Side-chain swaps in a minibinder against a gastropod CS domain-containing protein

Target, a CS domain-containing protein from Gastropoda: MADFEVPVVTSEDIDLTTARVALVVTGLQITKGIFKKAKPKNGTVDVVFGERSFEVTAEIKGKNGVPKIYKQTIKKLPGLIDKDACTVDYKKDQVILTLKKEEEGSWAVQLSQSGLEQSDD

Starting minibinder: NKLSEEEREREIEKLESEIEFFEEQTERYFDMRDAYQKKLNYYKEEFKKAGGSDPELKKKVKDASDNYKFRDKNYYNSKRKLKSLKREKAELQ

Every structure and every effect on binding described here comes from computation, not from experiment.

Trial 1 makes the swaps K14L/R28S, and the predicted effect is strongly negative. In the starting design, these first-helix residues form salt bridges, K14 with target E5 and R28 with target E12. Neither leucine nor serine can pair with an acid that way, which may be why the variant cannot be placed reliably on the target. The starting design remains the running best.

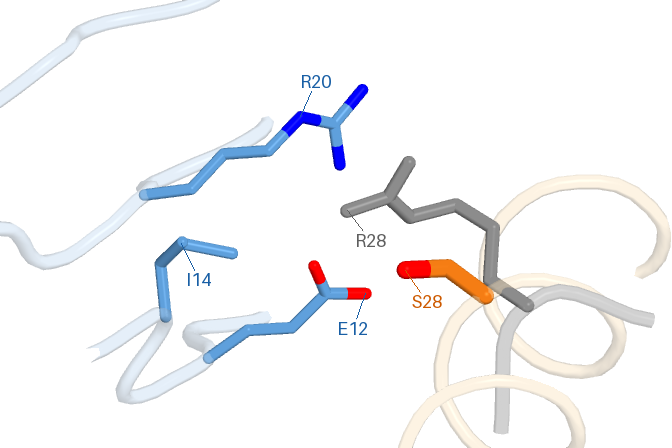
R28S near target E12, I14 and R20, with the variant overlaid on the earlier pose, the old side chain gray, the new one orange and target residues blue. In every panel, a dashed line is a polar contact in that particular model; the text goes by what most predictions agree on, which may be fewer bonds.

Trial 2, E6I/Y36R, underperforms in silico. Binder position 6 makes no lasting contact with either side chain. Y36 grazes target I14, whereas arginine does not engage, and binder R71 loses its hydrogen bond to the backbone of target D13. Those losses may contribute, but the two swaps cannot be separated. Both are dropped.

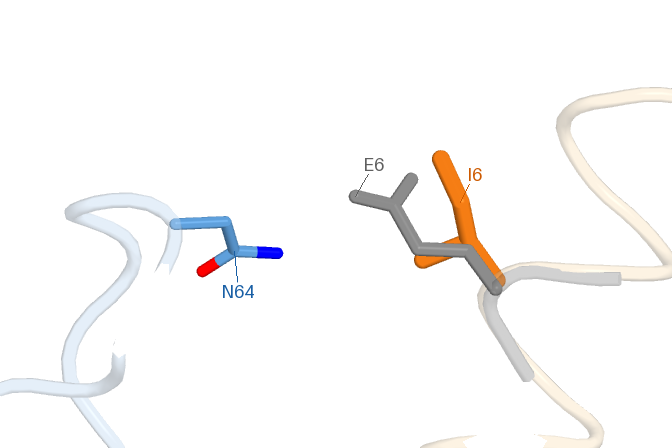
E6I beside target N64.

In trial 3, K14Y/E18Q is computed to be highly unfavorable. Tyrosine removes the charge that pairs with target E5, while glutamine replaces a glutamate resting against target V8. No dependable binding geometry emerges. Since E18Q roughly preserves shape, the missing lysine is a plausible cause.

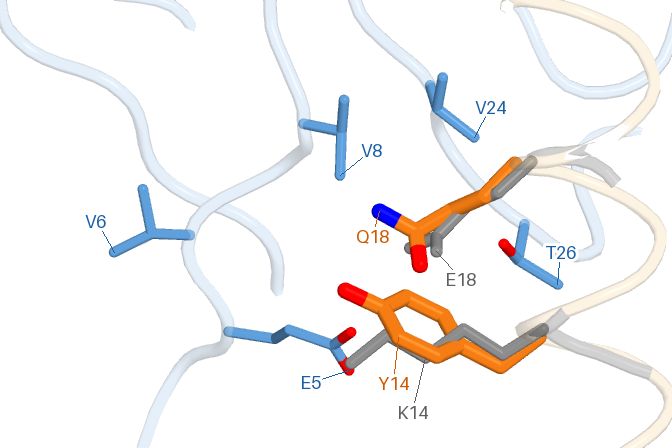
K14Y/E18Q overlaid on the earlier pose, with target E5, V6, V8, V24 and T26.

Trial 4 tries S17A/F21Y, which is predicted to diminish binding sharply. Binder S17 hydrogen-bonds to target T26 and lies against D93, and binder F21 sits among target T10, A22, V24 and Q94. Alanine removes a bonding hydroxyl, while tyrosine adds one to a ring that may have no room for it. Either could account for the variant's uncertain placement.

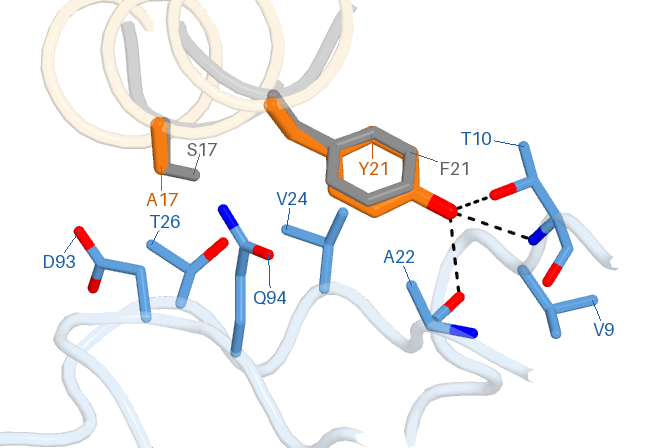
S17A/F21Y with target V9, T10, A22, V24, T26, D93 and Q94.

Trial 5, K14L/F22Q, underperforms badly in silico. The salt bridge to target E5 is again removed, and a polar amide replaces the ring that covers target V8 and T10. The complex is not modelled with confidence. Because K14L is present, the trial says little about F22 alone.

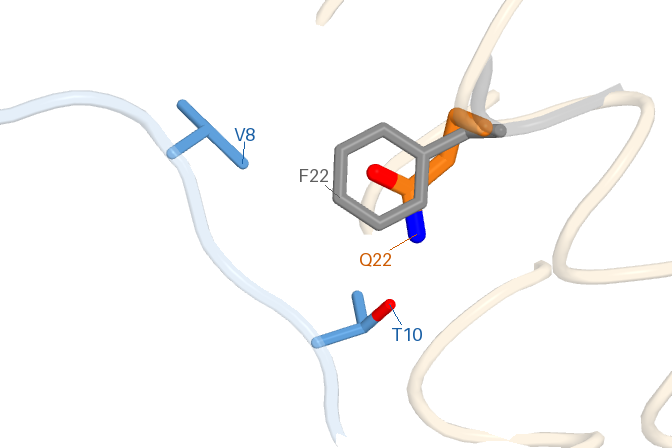
F22Q overlaid on the earlier pose, with target V8 and T10.

Trial 6 introduces N67M/F70Y on the second helix, and the predicted effect is positive. Binder N67 has no regular partner, but the longer methionine just reaches target D13 and I14. F70 lies against A108 and S112 of the target's helix. Tyrosine keeps A108, leans on target D13 and hydrogen-bonds to its backbone. Binder R71 also gains a bond to the backbone of target I14. Added reach and hydrogen bonding may both help, and this variant becomes the running best.

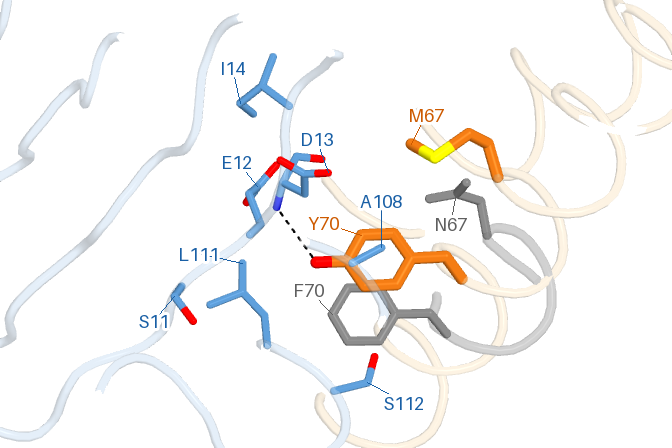
N67M/F70Y with target S11 through I14, A108, L111 and S112.

In trial 7, E24Q/Y70I outperforms the running best in silico. On the binder's first helix, Q24 keeps the hydrogen bond to target Q94 but gives up the salt bridge to K91. I70 leaves target D13 and settles against A108 and S112, while binder M67 now meets A108. Binder Q25 switches a hydrogen bond from target R20 to E12, and R71 loses its bond to target I14. Closer nonpolar packing against the target's helix, or one less negative charge near an acidic target, could explain the gain. Both swaps are carried forward.

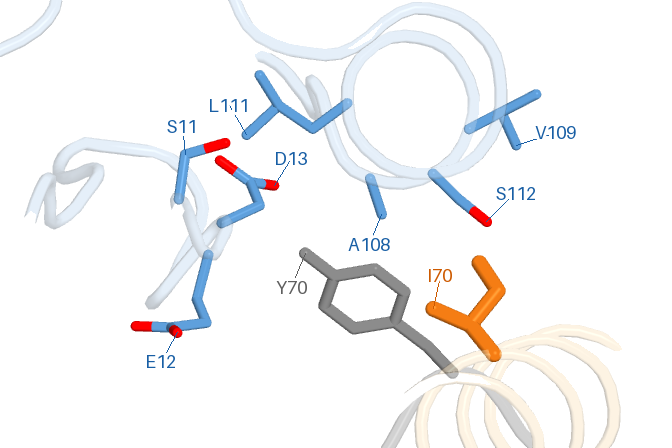
Y70I with target S11 through D13, A108, V109, L111 and S112.

Trial 8 swaps in Q25L/K73S, with a large negative predicted effect. Binder Q25 hydrogen-bonds to target T10 and E12, whereas leucine can only lean on T10. Nearby binder Y29 loses its bond to E12 too. K73 only brushes target S112, and serine makes no lasting contact, so the disrupted polar network seems the likelier cause.

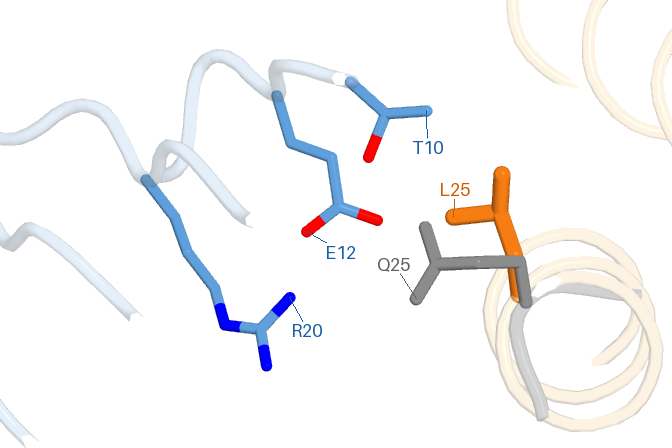
Q25L with target T10, E12 and R20.

Trial 9, R10W/E13H, is computed to be about neutral. Binder R10 is unengaged, but tryptophan hydrogen-bonds to target E5 and lies against E5, T26 and K68. H13 touches target T26 as the glutamate does, and binder K14 now meets it too. The extra contacts bring no net predicted benefit, and the running best is unchanged.

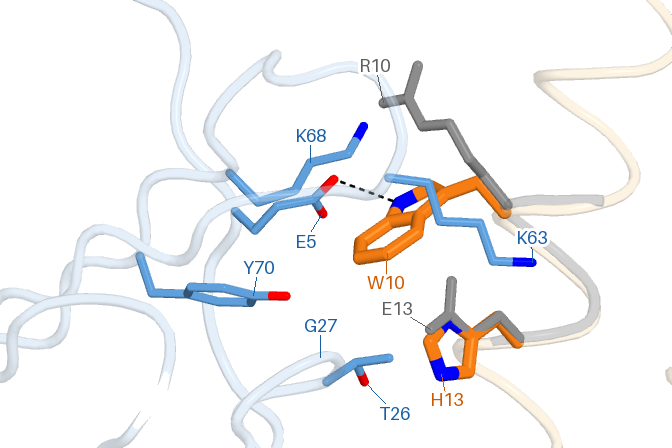
R10W/E13H with target E5, T26, G27, K63, K68 and Y70.

In trial 10, M32L alone is predicted to diminish binding substantially. Binder M32 lightly touches target I14, and leucine instead skims E12. Along the same helix, Q25 loses its hydrogen bond to target E12 and Y29 no longer rests against it. A branched side chain may disturb these neighbors where flexible methionine accommodates them.

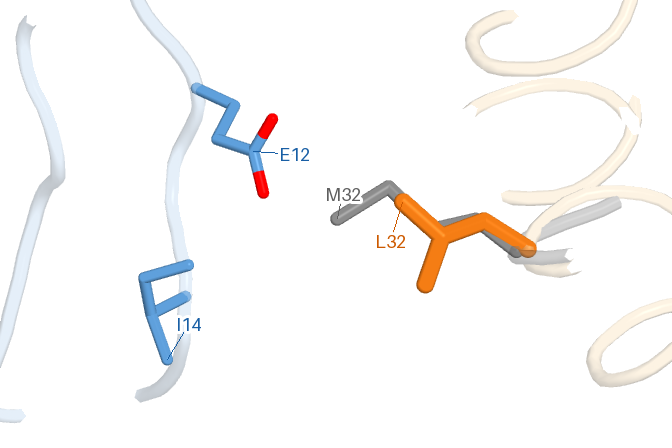
M32L with target E12 and I14.

Trial 11 tests M32T, also computed to be very unfavorable. Threonine likewise only grazes target E12. Binder Q25 trades its bond to E12 for one to target R20, and Y29 loses both its bond and its packing there. A nonpolar and a polar replacement have similar effects, suggesting that methionine's long, unbranched shape supports the contacts around E12. M32 stays.

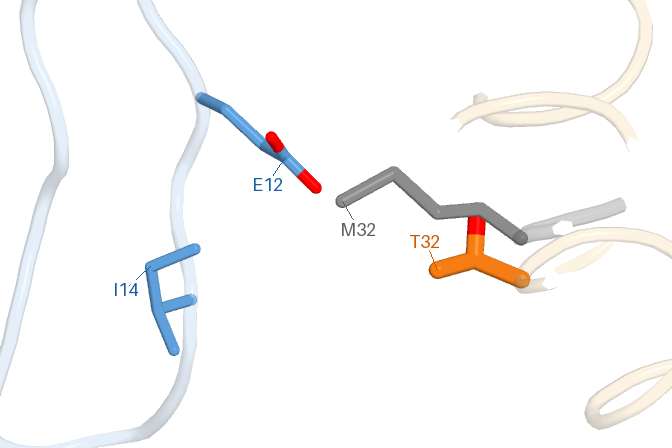
M32T with target E12 and I14.

Trial 12 makes the single swap K14N, and the predicted effect is strongly negative. The lysine lies along target E5 and forms a salt bridge with it. Short, neutral asparagine manages only glancing contact with target T26 and K68, and binder Y29 loses its bond to target E12. This isolates position 14 and supports the inference, consistent with the leucine and tyrosine variants, that it needs a long, positive side chain.

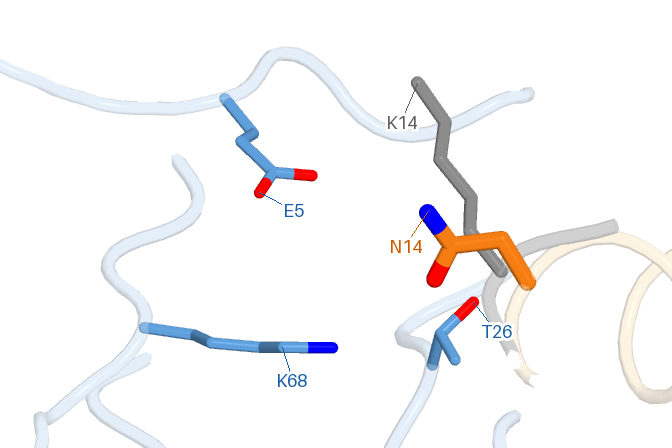
K14N with target E5, T26 and K68.

In trial 13, R28E/I70L underperforms by a wide margin in silico. Binder R28 pairs with target E12 despite lying close to the positive R20. Glutamate pairs with R20 instead, but binder Q25 and Y29 both lose their bonds to E12. L70 adds contact with target D13 and L111, binder M67 shifts from A108 to D13, and binder Y36 and D66 engage the target's I14 backbone and V109, respectively. These gains do not compensate, perhaps because the network around E12 matters more.

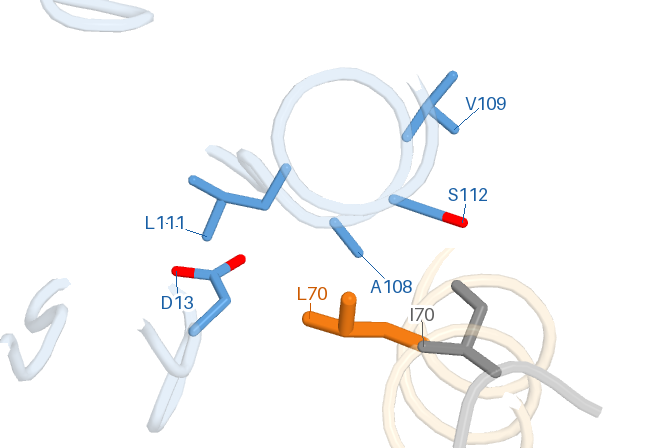
I70L with target D13, A108, V109, L111 and S112.

Trial 14, R28H/K73I, is predicted to diminish binding markedly. Histidine touches and hydrogen-bonds to target E12, but the salt bridge goes, along with the bonds from binder Q25 and Y29 to E12. I73 loses the faint contact with target S112. All the replacements tried for R28 fit a need for arginine's reach and charge, although each comes with a second swap.

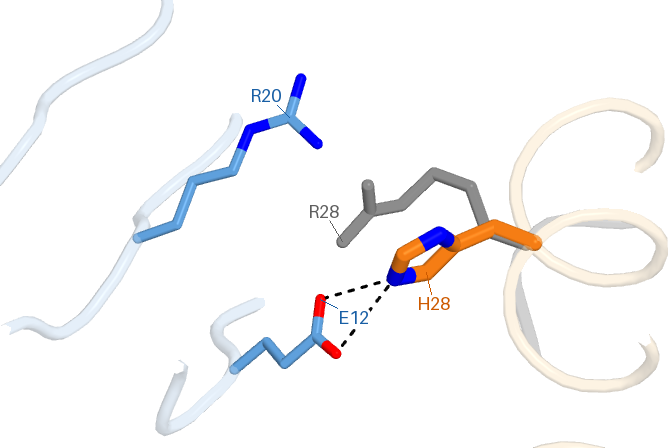
R28H with target E12 and R20.

In trial 15, K49A leaves predicted binding essentially unchanged. Neither side chain at this first-helix position engages the target, so little effect is expected. The swap is not kept.

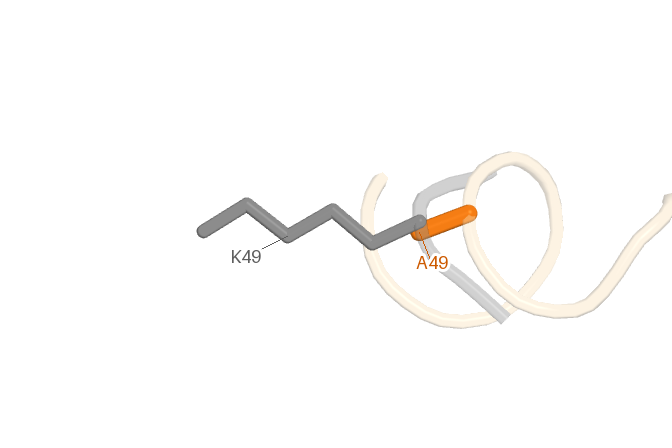
K49A, with no target residue close enough to be drawn.

Trial 16 makes the swap A64F, which is predicted to boost binding. Alanine on the binder's second helix has no stable contact, whereas phenylalanine reaches L16 in a target loop. The interface also readjusts: binder K60 forms a salt bridge with target E104, Y36 bonds to the backbone of target D13 as R71 lets go of it, Q25 switches from target E12 to R20, and M67 leaves target A108. Covering a hydrophobic leucine with an aromatic ring plausibly drives the gain. This is the new running best.

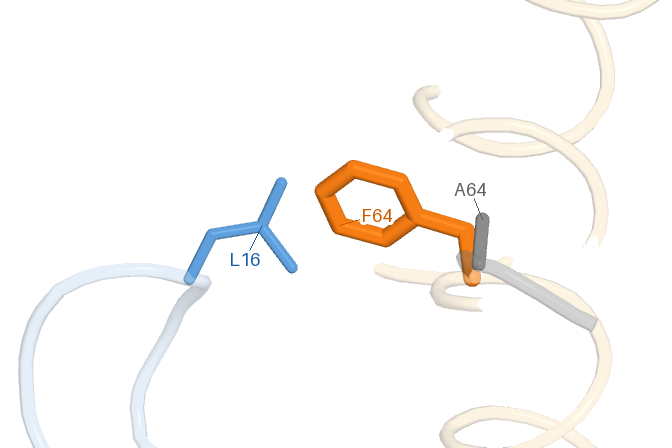
A64F with target L16, the previous binder overlaid on the new pose.

Trial 17, E13H/Q24W, is computed to be highly unfavorable. In the running best, binder E13 touches target T26 and forms a salt bridge with K68, while Q24 hydrogen-bonds to target K91 and Q94. The variant has no reliable placement. E13H is tolerated alongside R10W in trial 9, which points toward bulky tryptophan disrupting a polar site, though the lost salt bridge may also matter here.

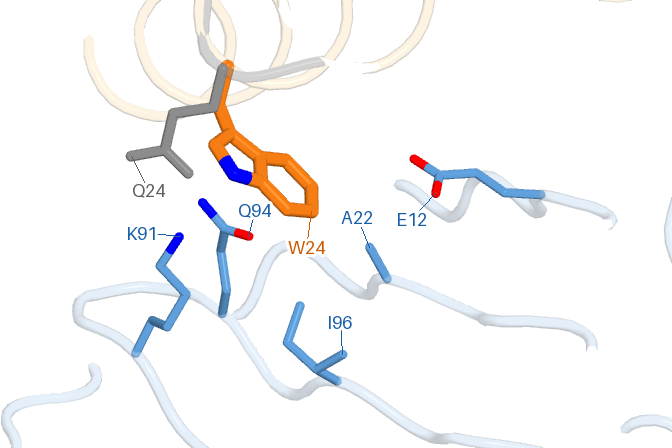
Q24W with target E12, A22, K91, Q94 and I96.

The best design overall comes from trial 16. It carries E24Q/A64F/N67M/F70I and far outperforms the start in silico, with a confidently predicted interface.

Final minibinder: NKLSEEEREREIEKLESEIEFFEQQTERYFDMRDAYQKKLNYYKEEFKKAGGSDPELKKKVKDFSDMYKIRDKNYYNSKRKLKSLKREKAELQ

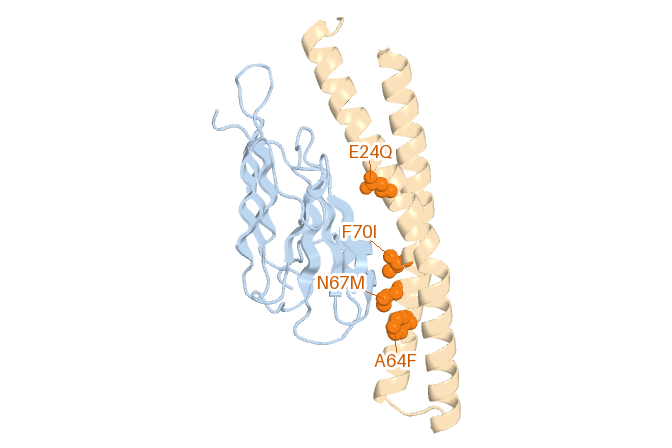
The final complex, with the target pale blue, the binder pale orange and side chains that differ from the start as orange spheres.

On the binder's first helix, the predictions favor a long, positive K14 facing target E5, and a polar group of Q25, R28 and Y29 around target T10, E12 and R20, apparently supported by unbranched M32. They also favor retaining a small hydroxyl at S17 for target T26, nonpolar rings at F21 and F22 over target A22, V24 and V8, and an amide at Q24 for target K91 and Q94, though these positions are tested only in paired swaps.

On the second helix, the predictions favor hydrophobic reach: F64 against target L16, M67 along target D13, D15 and S106, and I70 against target A108, V109 and S112. They disfavor removing the positive charge at binder position 14 or 28, putting a branched residue at 32 and, less certainly, adding bulk at 21 or 24. New contacts are not predicted to pay off when they come at the expense of the network around target E12.